Scientist: The site on this ubiquinone-binding protein from Pseudomonadota mixes small nonpolar side chains, charged groups and exposed backbone. How does a nanobody satisfy them all?

The target sequence: MREVKRSALVAQTPGRMYALVNDVESYPSFVPWCHYARVESRSAEEIVATLGVRRGPLQAEFTTRNELEPPRRVRMHLLRGPFRTLEGEWLITPIGDVGTRVELTMRFEFASSLAAMMFEPLFEQTVASLVDAFVTRARELHV

The starting nanobody: DVQLQASGGGSVQAGGSLRLSCVASQNNIRFPVMGWYRQVPGSQRERVALILGDIPFYAGSVEGRFTISRDNAKNSIYLQMNNLKPEDSAVYYCRAFDSRSYWGQGTQVTVSS

Predicted starting complex, target first:
């Protein structure tokens, strides 16, 4: 079981960051490792989304049920993918009047022992870099 | 401080339509997260529709009958409610979020059979 926690401060409002995090179909346009993204379904309570990951030798596809707890939280539950377990959480927190803390927590374990040995450290880095991609995107939207 | 003004509630017969409006007091503020919630006395408030940026989301019970829309120039959202059913009767609340969460006053919708 690996756990990744990553946070960053951004100069965007919490509402804008919440909307951006949930615009999953936009991820391929600014998340370097995200090869493709599909929204399988969405409702007022959840998004079912599939992400294609490509980063070096790591190629994976996984589908999550993203439980919406607006305006600050999204909980992600694994539906399909090469994992025995995958659970995640986005947390969007106002900081003062002008900033936002964007926090991602992800817990995962690959289903195969070989895949775990080969790819868990790389996937850990991949998940951590997702927050960096949002920081960069937040700056571009200001421009 | 921002105030939300919800309006457009009323009484209609089943199969009828209503359009709810929610207007923010400051037109120069755009809310990236807005939505409509409803509550029947004795029940929890439930999400009816959200709009995140420009992307609408609907409760399954209203999908295909209700349409959320926004006018970004007026910092407003609307809920077009068609083919209303008695189970849609509730107090409807609008919500907006940017740095803080704001709730409108409720507007009563009553659908008679």
């Amino acid at each position: 079981m690996r756990e990744v926690k990553r946070s960053a401060l951004v100069a965007q409002t919490p509402g804008r960051m919440y909307a951006l995090v949930n615009d999953v179909e936009s991820y391929p346009s600014f998340v370097p490792w995200c090869h493709y993204a599909r929204v399988e379904s969405r409702s007022a309570e959840e998004i079912v989304a599939t992400l294609g990951v490509r980063r070096g030798p790591l190629q994976a596809e996984f589908t999550t049920r993203n439980e919406l707890e607006p305006p600050r939280r999204v909980r992600m539950h694994l539906l399909r993918g090469p994992f025995r377990t995958l659970e995640g959480e986005w947390l969007i927190t106002p900081i003062g009047d002008v900033g936002t803390r964007v926090e991602l927590t992800m817990r995962f374990e690959f289903a195969s022992s070989l895949a775990a040995m080969m790819f868990e450290p790389l996937f850990e880095q991949t998940v951590a870099s997702l927050v960096d991609a949002f920081v960069t995107r937040a700056r571009e939207l200001h421009v | 401080d921002v105030q939300l003004q919800a309006s457009g509630g009323g009484s209609v017969q089943a199969g009828g339509s209503l359009r709810l409006s929610c207007v923010a007091s400051q037109n120069n503020i755009r809310f990236p997260v807005m939505g409509w919630y409803r509550q029947v006395p004795g029940s929890q408030r439930e999400r009816v529709a959200l709009i995140l940026g420009d992307i609408p989301f609907y409760a399954g019970s209203v999908e295909g009958r209700f349409t959320i829309s926004r006018d970004n120039a007026k910092n407003s959202i609307y809920l077009q409610m068609n083919n209303l059913k008695p189970e849609d009767s509730a107090v409807y609340y609008c919500r907006a979020f940017d740095s803080r969460s704001y709730w409108g006053q409720g507007t009563q919708v009553t659908v008679s059979s």

Colleague: The structures are models, and every gain or loss is a computational estimate. Numbering runs sequentially along each chain, without an antibody scheme. The binder's CDR1 and CDR3 meet the target helix around G15, CDR2 reaches from that helix to target R42 and A44, and framework R47 hydrogen-bonds to target backbone.

Scientist: For the first round, tell me what L52Y, A59P and S99G do to affinity.

Colleague: They lower predicted affinity sharply. Binder L52, in CDR2, rests against target Y18, A19 and N22, while the other two positions only graze the target. The variant has no reliable placement. Tyrosine may crowd the helix, but proline and glycine also alter backbone flexibility.

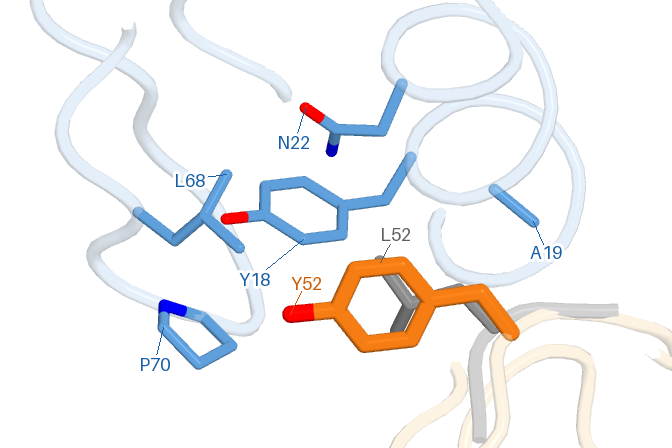
L52Y overlaid on the earlier pose near target Y18, A19 and N22, with the old side chain gray, the new orange and the target blue. Only one of the repeated predictions is pictured each time, with dashes for its possible hydrogen bonds; a bond that most other predictions lack is treated as absent in the text.

Scientist: In which direction do L50Y, F97W and S99L push binding?

Colleague: Far downward, by prediction, with no dependable pose. Binder F97, in CDR3, lies against target P14, G15 and P71, and L50 skims target A44 and P70. Every swap adds bulk, perhaps more than fits.

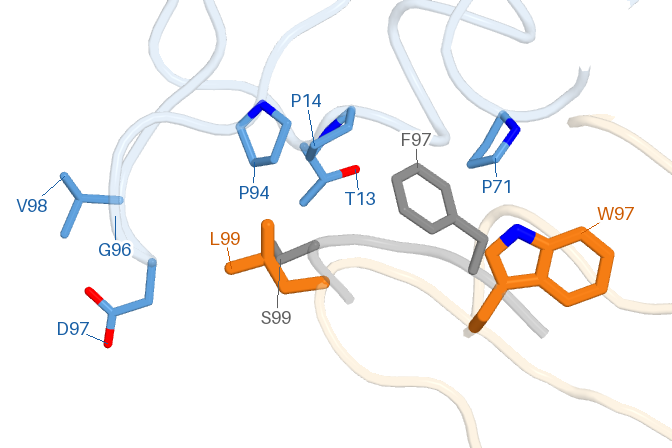
F97W and S99L near target T13, P14, P71 and P94.

Scientist: With L52R and F97L, would the binder hold on more firmly?

Colleague: No, much less firmly, the prediction says, and its position becomes uncertain. Arginine brings charge to a largely nonpolar helix contact, while leucine removes the ring beside target G15. Either could matter.

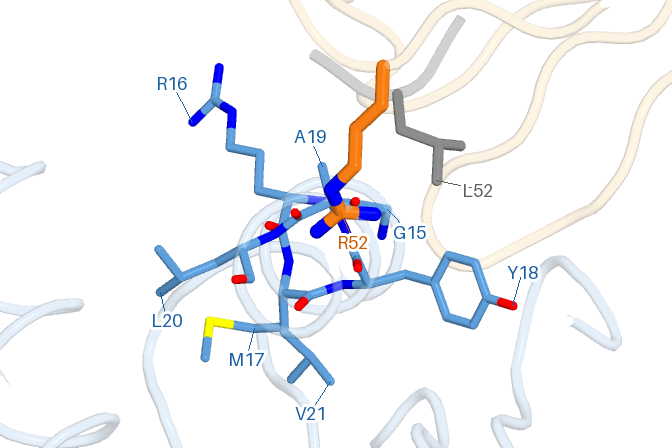
L52R overlaid on the earlier pose near target G15, Y18 and A19.

Scientist: Does the Y58L, R95Y, S99A variant lose or gain affinity?

Colleague: It gains a great deal of predicted affinity and becomes the parent sequence. Binder position 58 keeps its backbone hydrogen bond to target A44, which needs no particular side chain. In CDR3, Y95 brushes target P71 and A99 brushes P14, much as their predecessors do. Removing a charge beside prolines might help, but the contacts don't explain so large a gain.

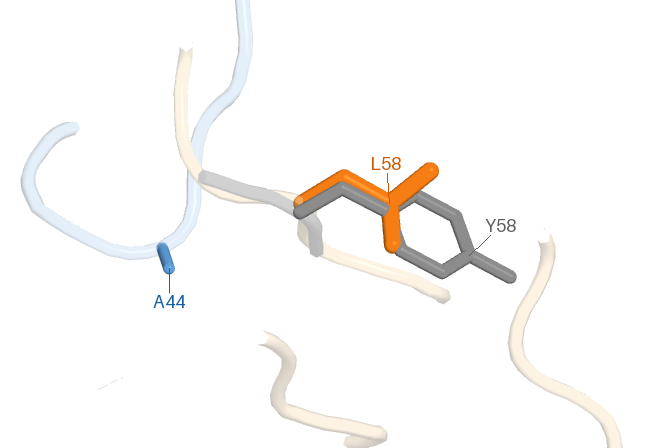
Y58L beside target A44.

Scientist: Consider A59L with F97L. Does that raise, lower or preserve binding?

Colleague: It raises predicted binding, and both swaps join the parent sequence. Where binder A59 barely reaches target A44, the longer leucine packs against E45. L97 keeps target G15 and P71 but no longer packs on P14. Binder V33 also loses target G15, and I55 loses D23. The new packing may outweigh those losses, though neither swap is isolated. Evidently F97L is tolerable in this setting.

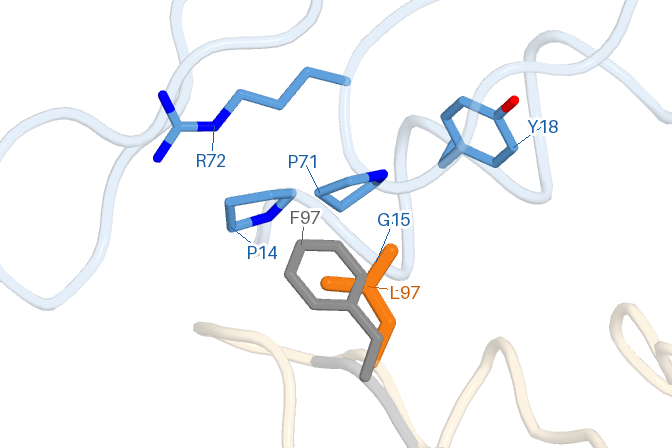
F97L near target P14, G15 and P71.

Scientist: What do P32Y and Y95R do to affinity?

Colleague: Predicted affinity drops steeply, and no convincing complex forms. Binder P32, in CDR1, sits against target G15 and R16. Glycine lets a partner approach closely, so tyrosine may be too large. Y95R also returns a charge beside target P70 and P71.

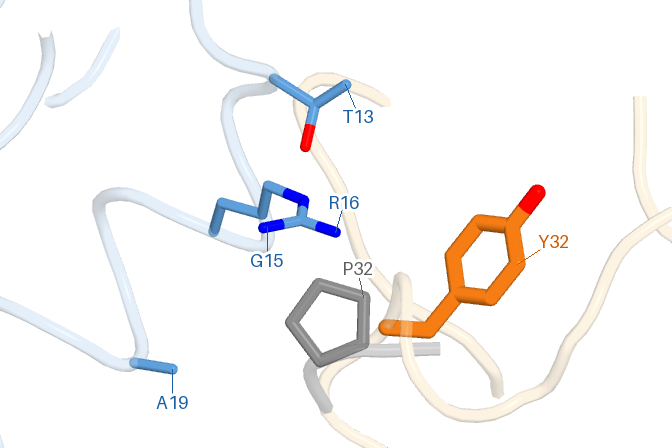
P32Y overlaid on the earlier pose near target G15 and R16.

Scientist: Which way do P32I and A99V push binding?

Colleague: Well down in the model, leaving the pose unresolved. Both introduce branched side chains, one against target G15 and R16, the other near T13, P14 and P94. Crowding is plausible, as is losing proline's rigidity.

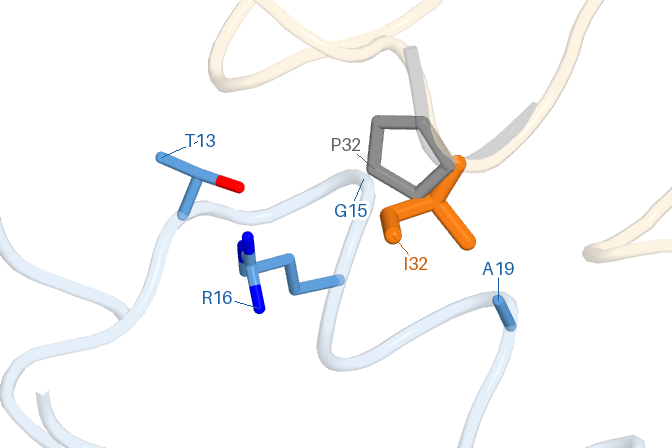
P32I overlaid on the earlier pose near target G15 and R16.

Scientist: Would L50M, L52H and P56E give a firmer hold?

Colleague: No, a far weaker predicted hold, with no trustworthy placement. Histidine puts a polar ring where leucine meets target A19 and N22. Binder P56 hydrogen-bonds through its backbone to target R42, and glutamate could loosen that stretch despite its complementary charge. Methionine alters only a glancing contact.

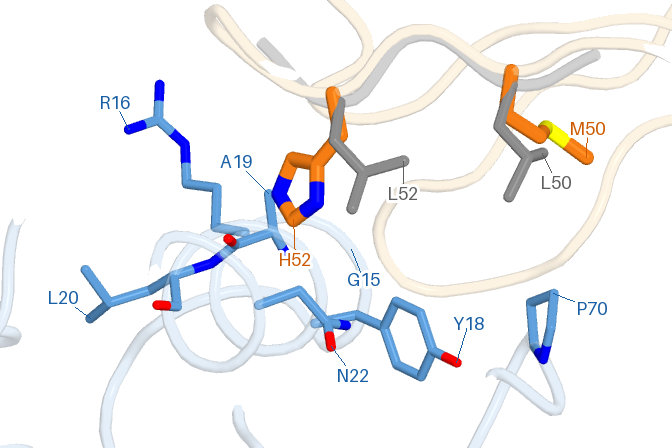
L52H and L50M overlaid on the earlier pose near target A19, N22 and P70.

Scientist: Is affinity lost or gained with L52Y, L59I and L97F?

Colleague: Much is lost, by prediction. The parent's leucines pack on target A19 and N22, on E45, and on G15 and P71, respectively. The variant cannot be placed with confidence, and rings or earlier branching may fit those surfaces poorly.

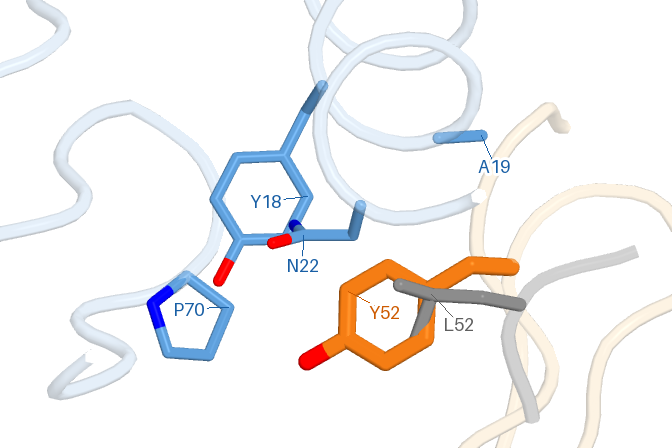
L52Y near target Y18, A19 and N22.

Scientist: Consider L52F, D98G and A99G. Is binding raised, lowered or preserved?

Colleague: Greatly lowered in the prediction, and the binder docks differently. F52 lands on another patch, around target L9, V10 and A11, and neither glycine keeps a steady contact. The parent's D98 hydrogen-bonds to target T13 and, backbone to backbone, to G15. Replacing it and loosening CDR3 may release that anchor.

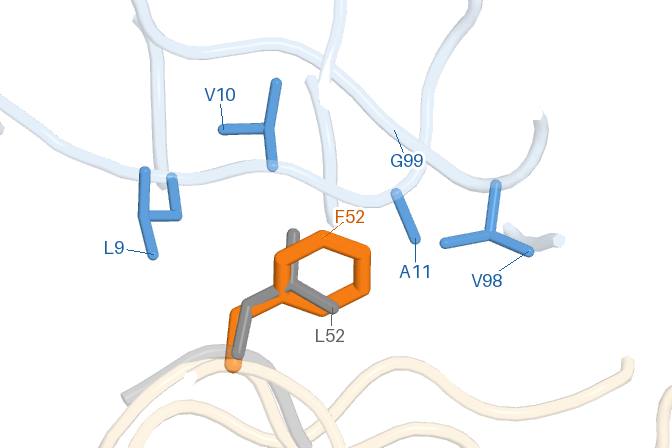
L52F near target L9, V10 and A11, with the old binder overlaid on the new pose.

Scientist: Tell me what L58Y and Y95R do.

Colleague: They cut predicted affinity heavily, leaving no settled pose. Both restore starting residues, at the backbone bond to target A44 and beside target P71. So at least one of L58 and Y95 seems important, despite their modest side-chain contacts.

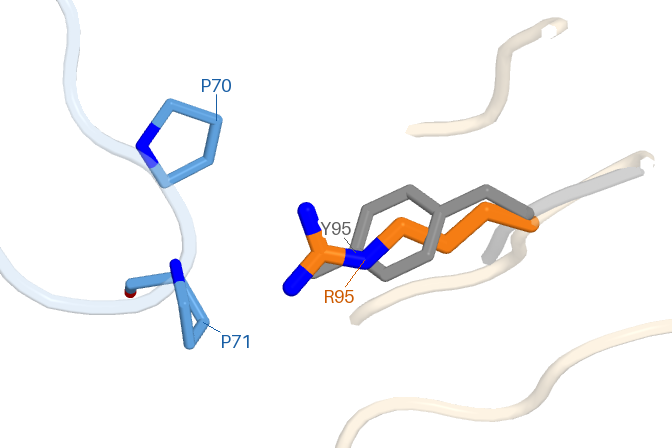
Y95R overlaid on the earlier pose near target P70 and P71.

Scientist: Where do L58Y, L59A and Y95R together push binding?

Colleague: Far below the parent sequence, as computed, again without a credible pose. Alanine gives up the leucine that reaches target E45, but the other two reversions already suffice for a large loss.

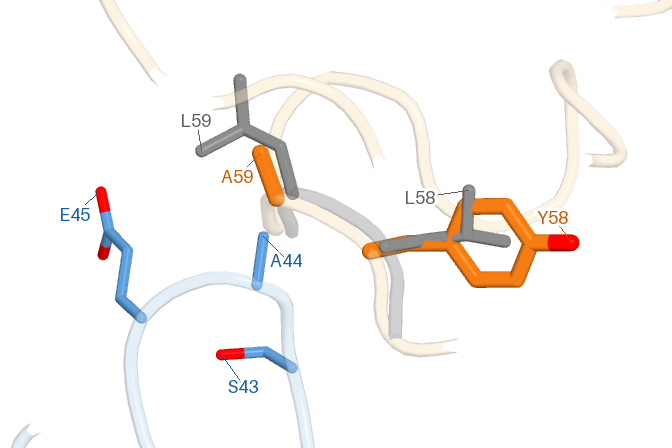
L58Y and L59A overlaid on the earlier pose near target S43, A44 and E45.

Scientist: Would the binder grip more firmly with P32F, P56T and L58Y?

Colleague: No, the predicted grip is much weaker and the docking doubtful. The binder loses the prolines facing target G15 and R42 and regains a ring near A44. Floppier loops or extra bulk could be responsible.

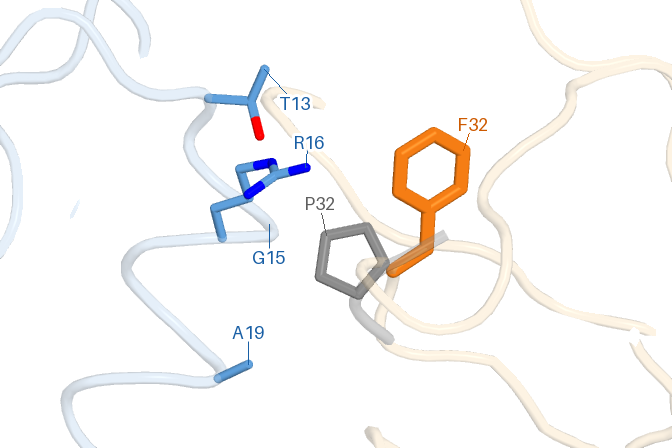
P32F overlaid on the earlier pose near target G15 and R16.

Scientist: Does the I55R, L58K variant lose or gain affinity?

Colleague: It loses predicted affinity. In CDR2, R55 trades isoleucine's packing on target R42 for a salt bridge with D23 and contact with E25. K58 loses the backbone bond to target A44 and merely grazes R42. Binder L52 also loses target A19, and F57 loses L68. The salt bridge apparently cannot repay all that.

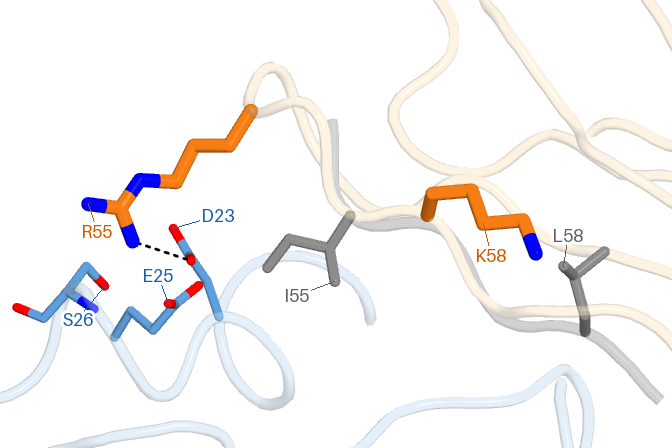
I55R and L58K with target D23, E25 and S26, the old binder overlaid on the new pose.

Scientist: Consider L97S and D98T. Do they raise, lower or preserve binding?

Colleague: They lower modelled binding substantially, and no clear pose emerges. Serine offers little nonpolar surface to target G15 and P71, and threonine may not reproduce aspartate's hydrogen bond to T13.

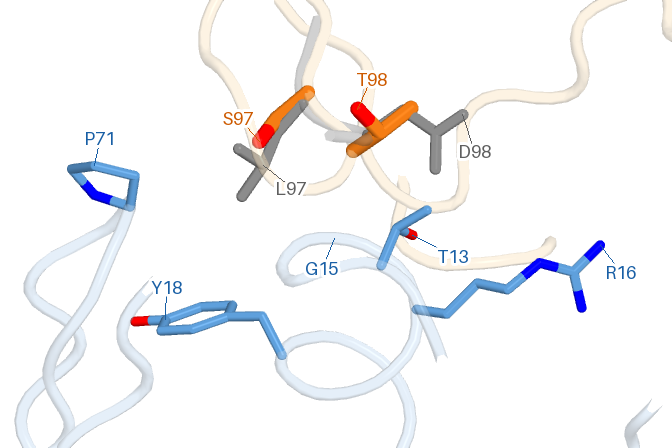
D98T and L97S overlaid on the earlier pose near target T13, G15 and P71.

Scientist: Which design comes out best?

Colleague: The one carrying Y58L, A59L, R95Y, F97L and S99A. Its modelled interface is confident, and it is predicted to bind far better than the start.

Its sequence: DVQLQASGGGSVQAGGSLRLSCVASQNNIRFPVMGWYRQVPGSQRERVALILGDIPFLLGSVEGRFTISRDNAKNSIYLQMNNLKPEDSAVYYCYALDARSYWGQGTQVTVSS

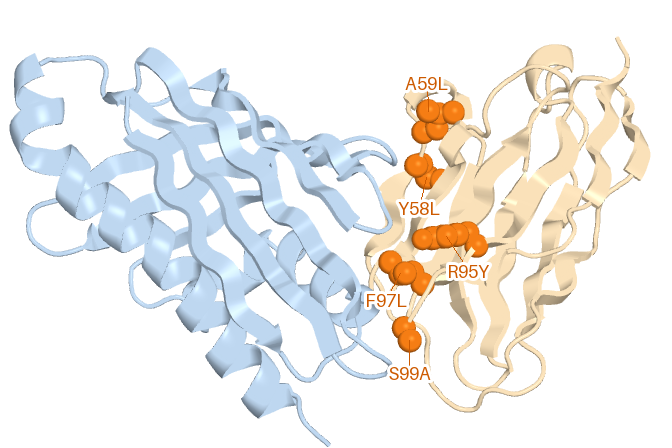
The final complex, target pale blue and binder pale orange, with side chains that differ from the start as orange spheres.

Scientist: So what does this target want from a binder?

Colleague: The predictions favor compact nonpolar side chains against the target helix: binder P32 on G15 and R16, L52 on A19 and N22, and L97 on G15 and P71. Binder D98 supplies hydrogen bonds to target T13 and G15, and R47 to the backbone of A44 and L68. CDR2 adds packing from I55, F57 and L59, plus backbone bonds from P56 and L58 to target R42 and A44. Keep L58 and Y95 together, and position 99 small.

They disfavor rings or charge at binder 52, replacing P32, P56 or D98, and trading packing and backbone bonds for a salt bridge. Since the swaps all come in groups, each single-position preference remains an inference.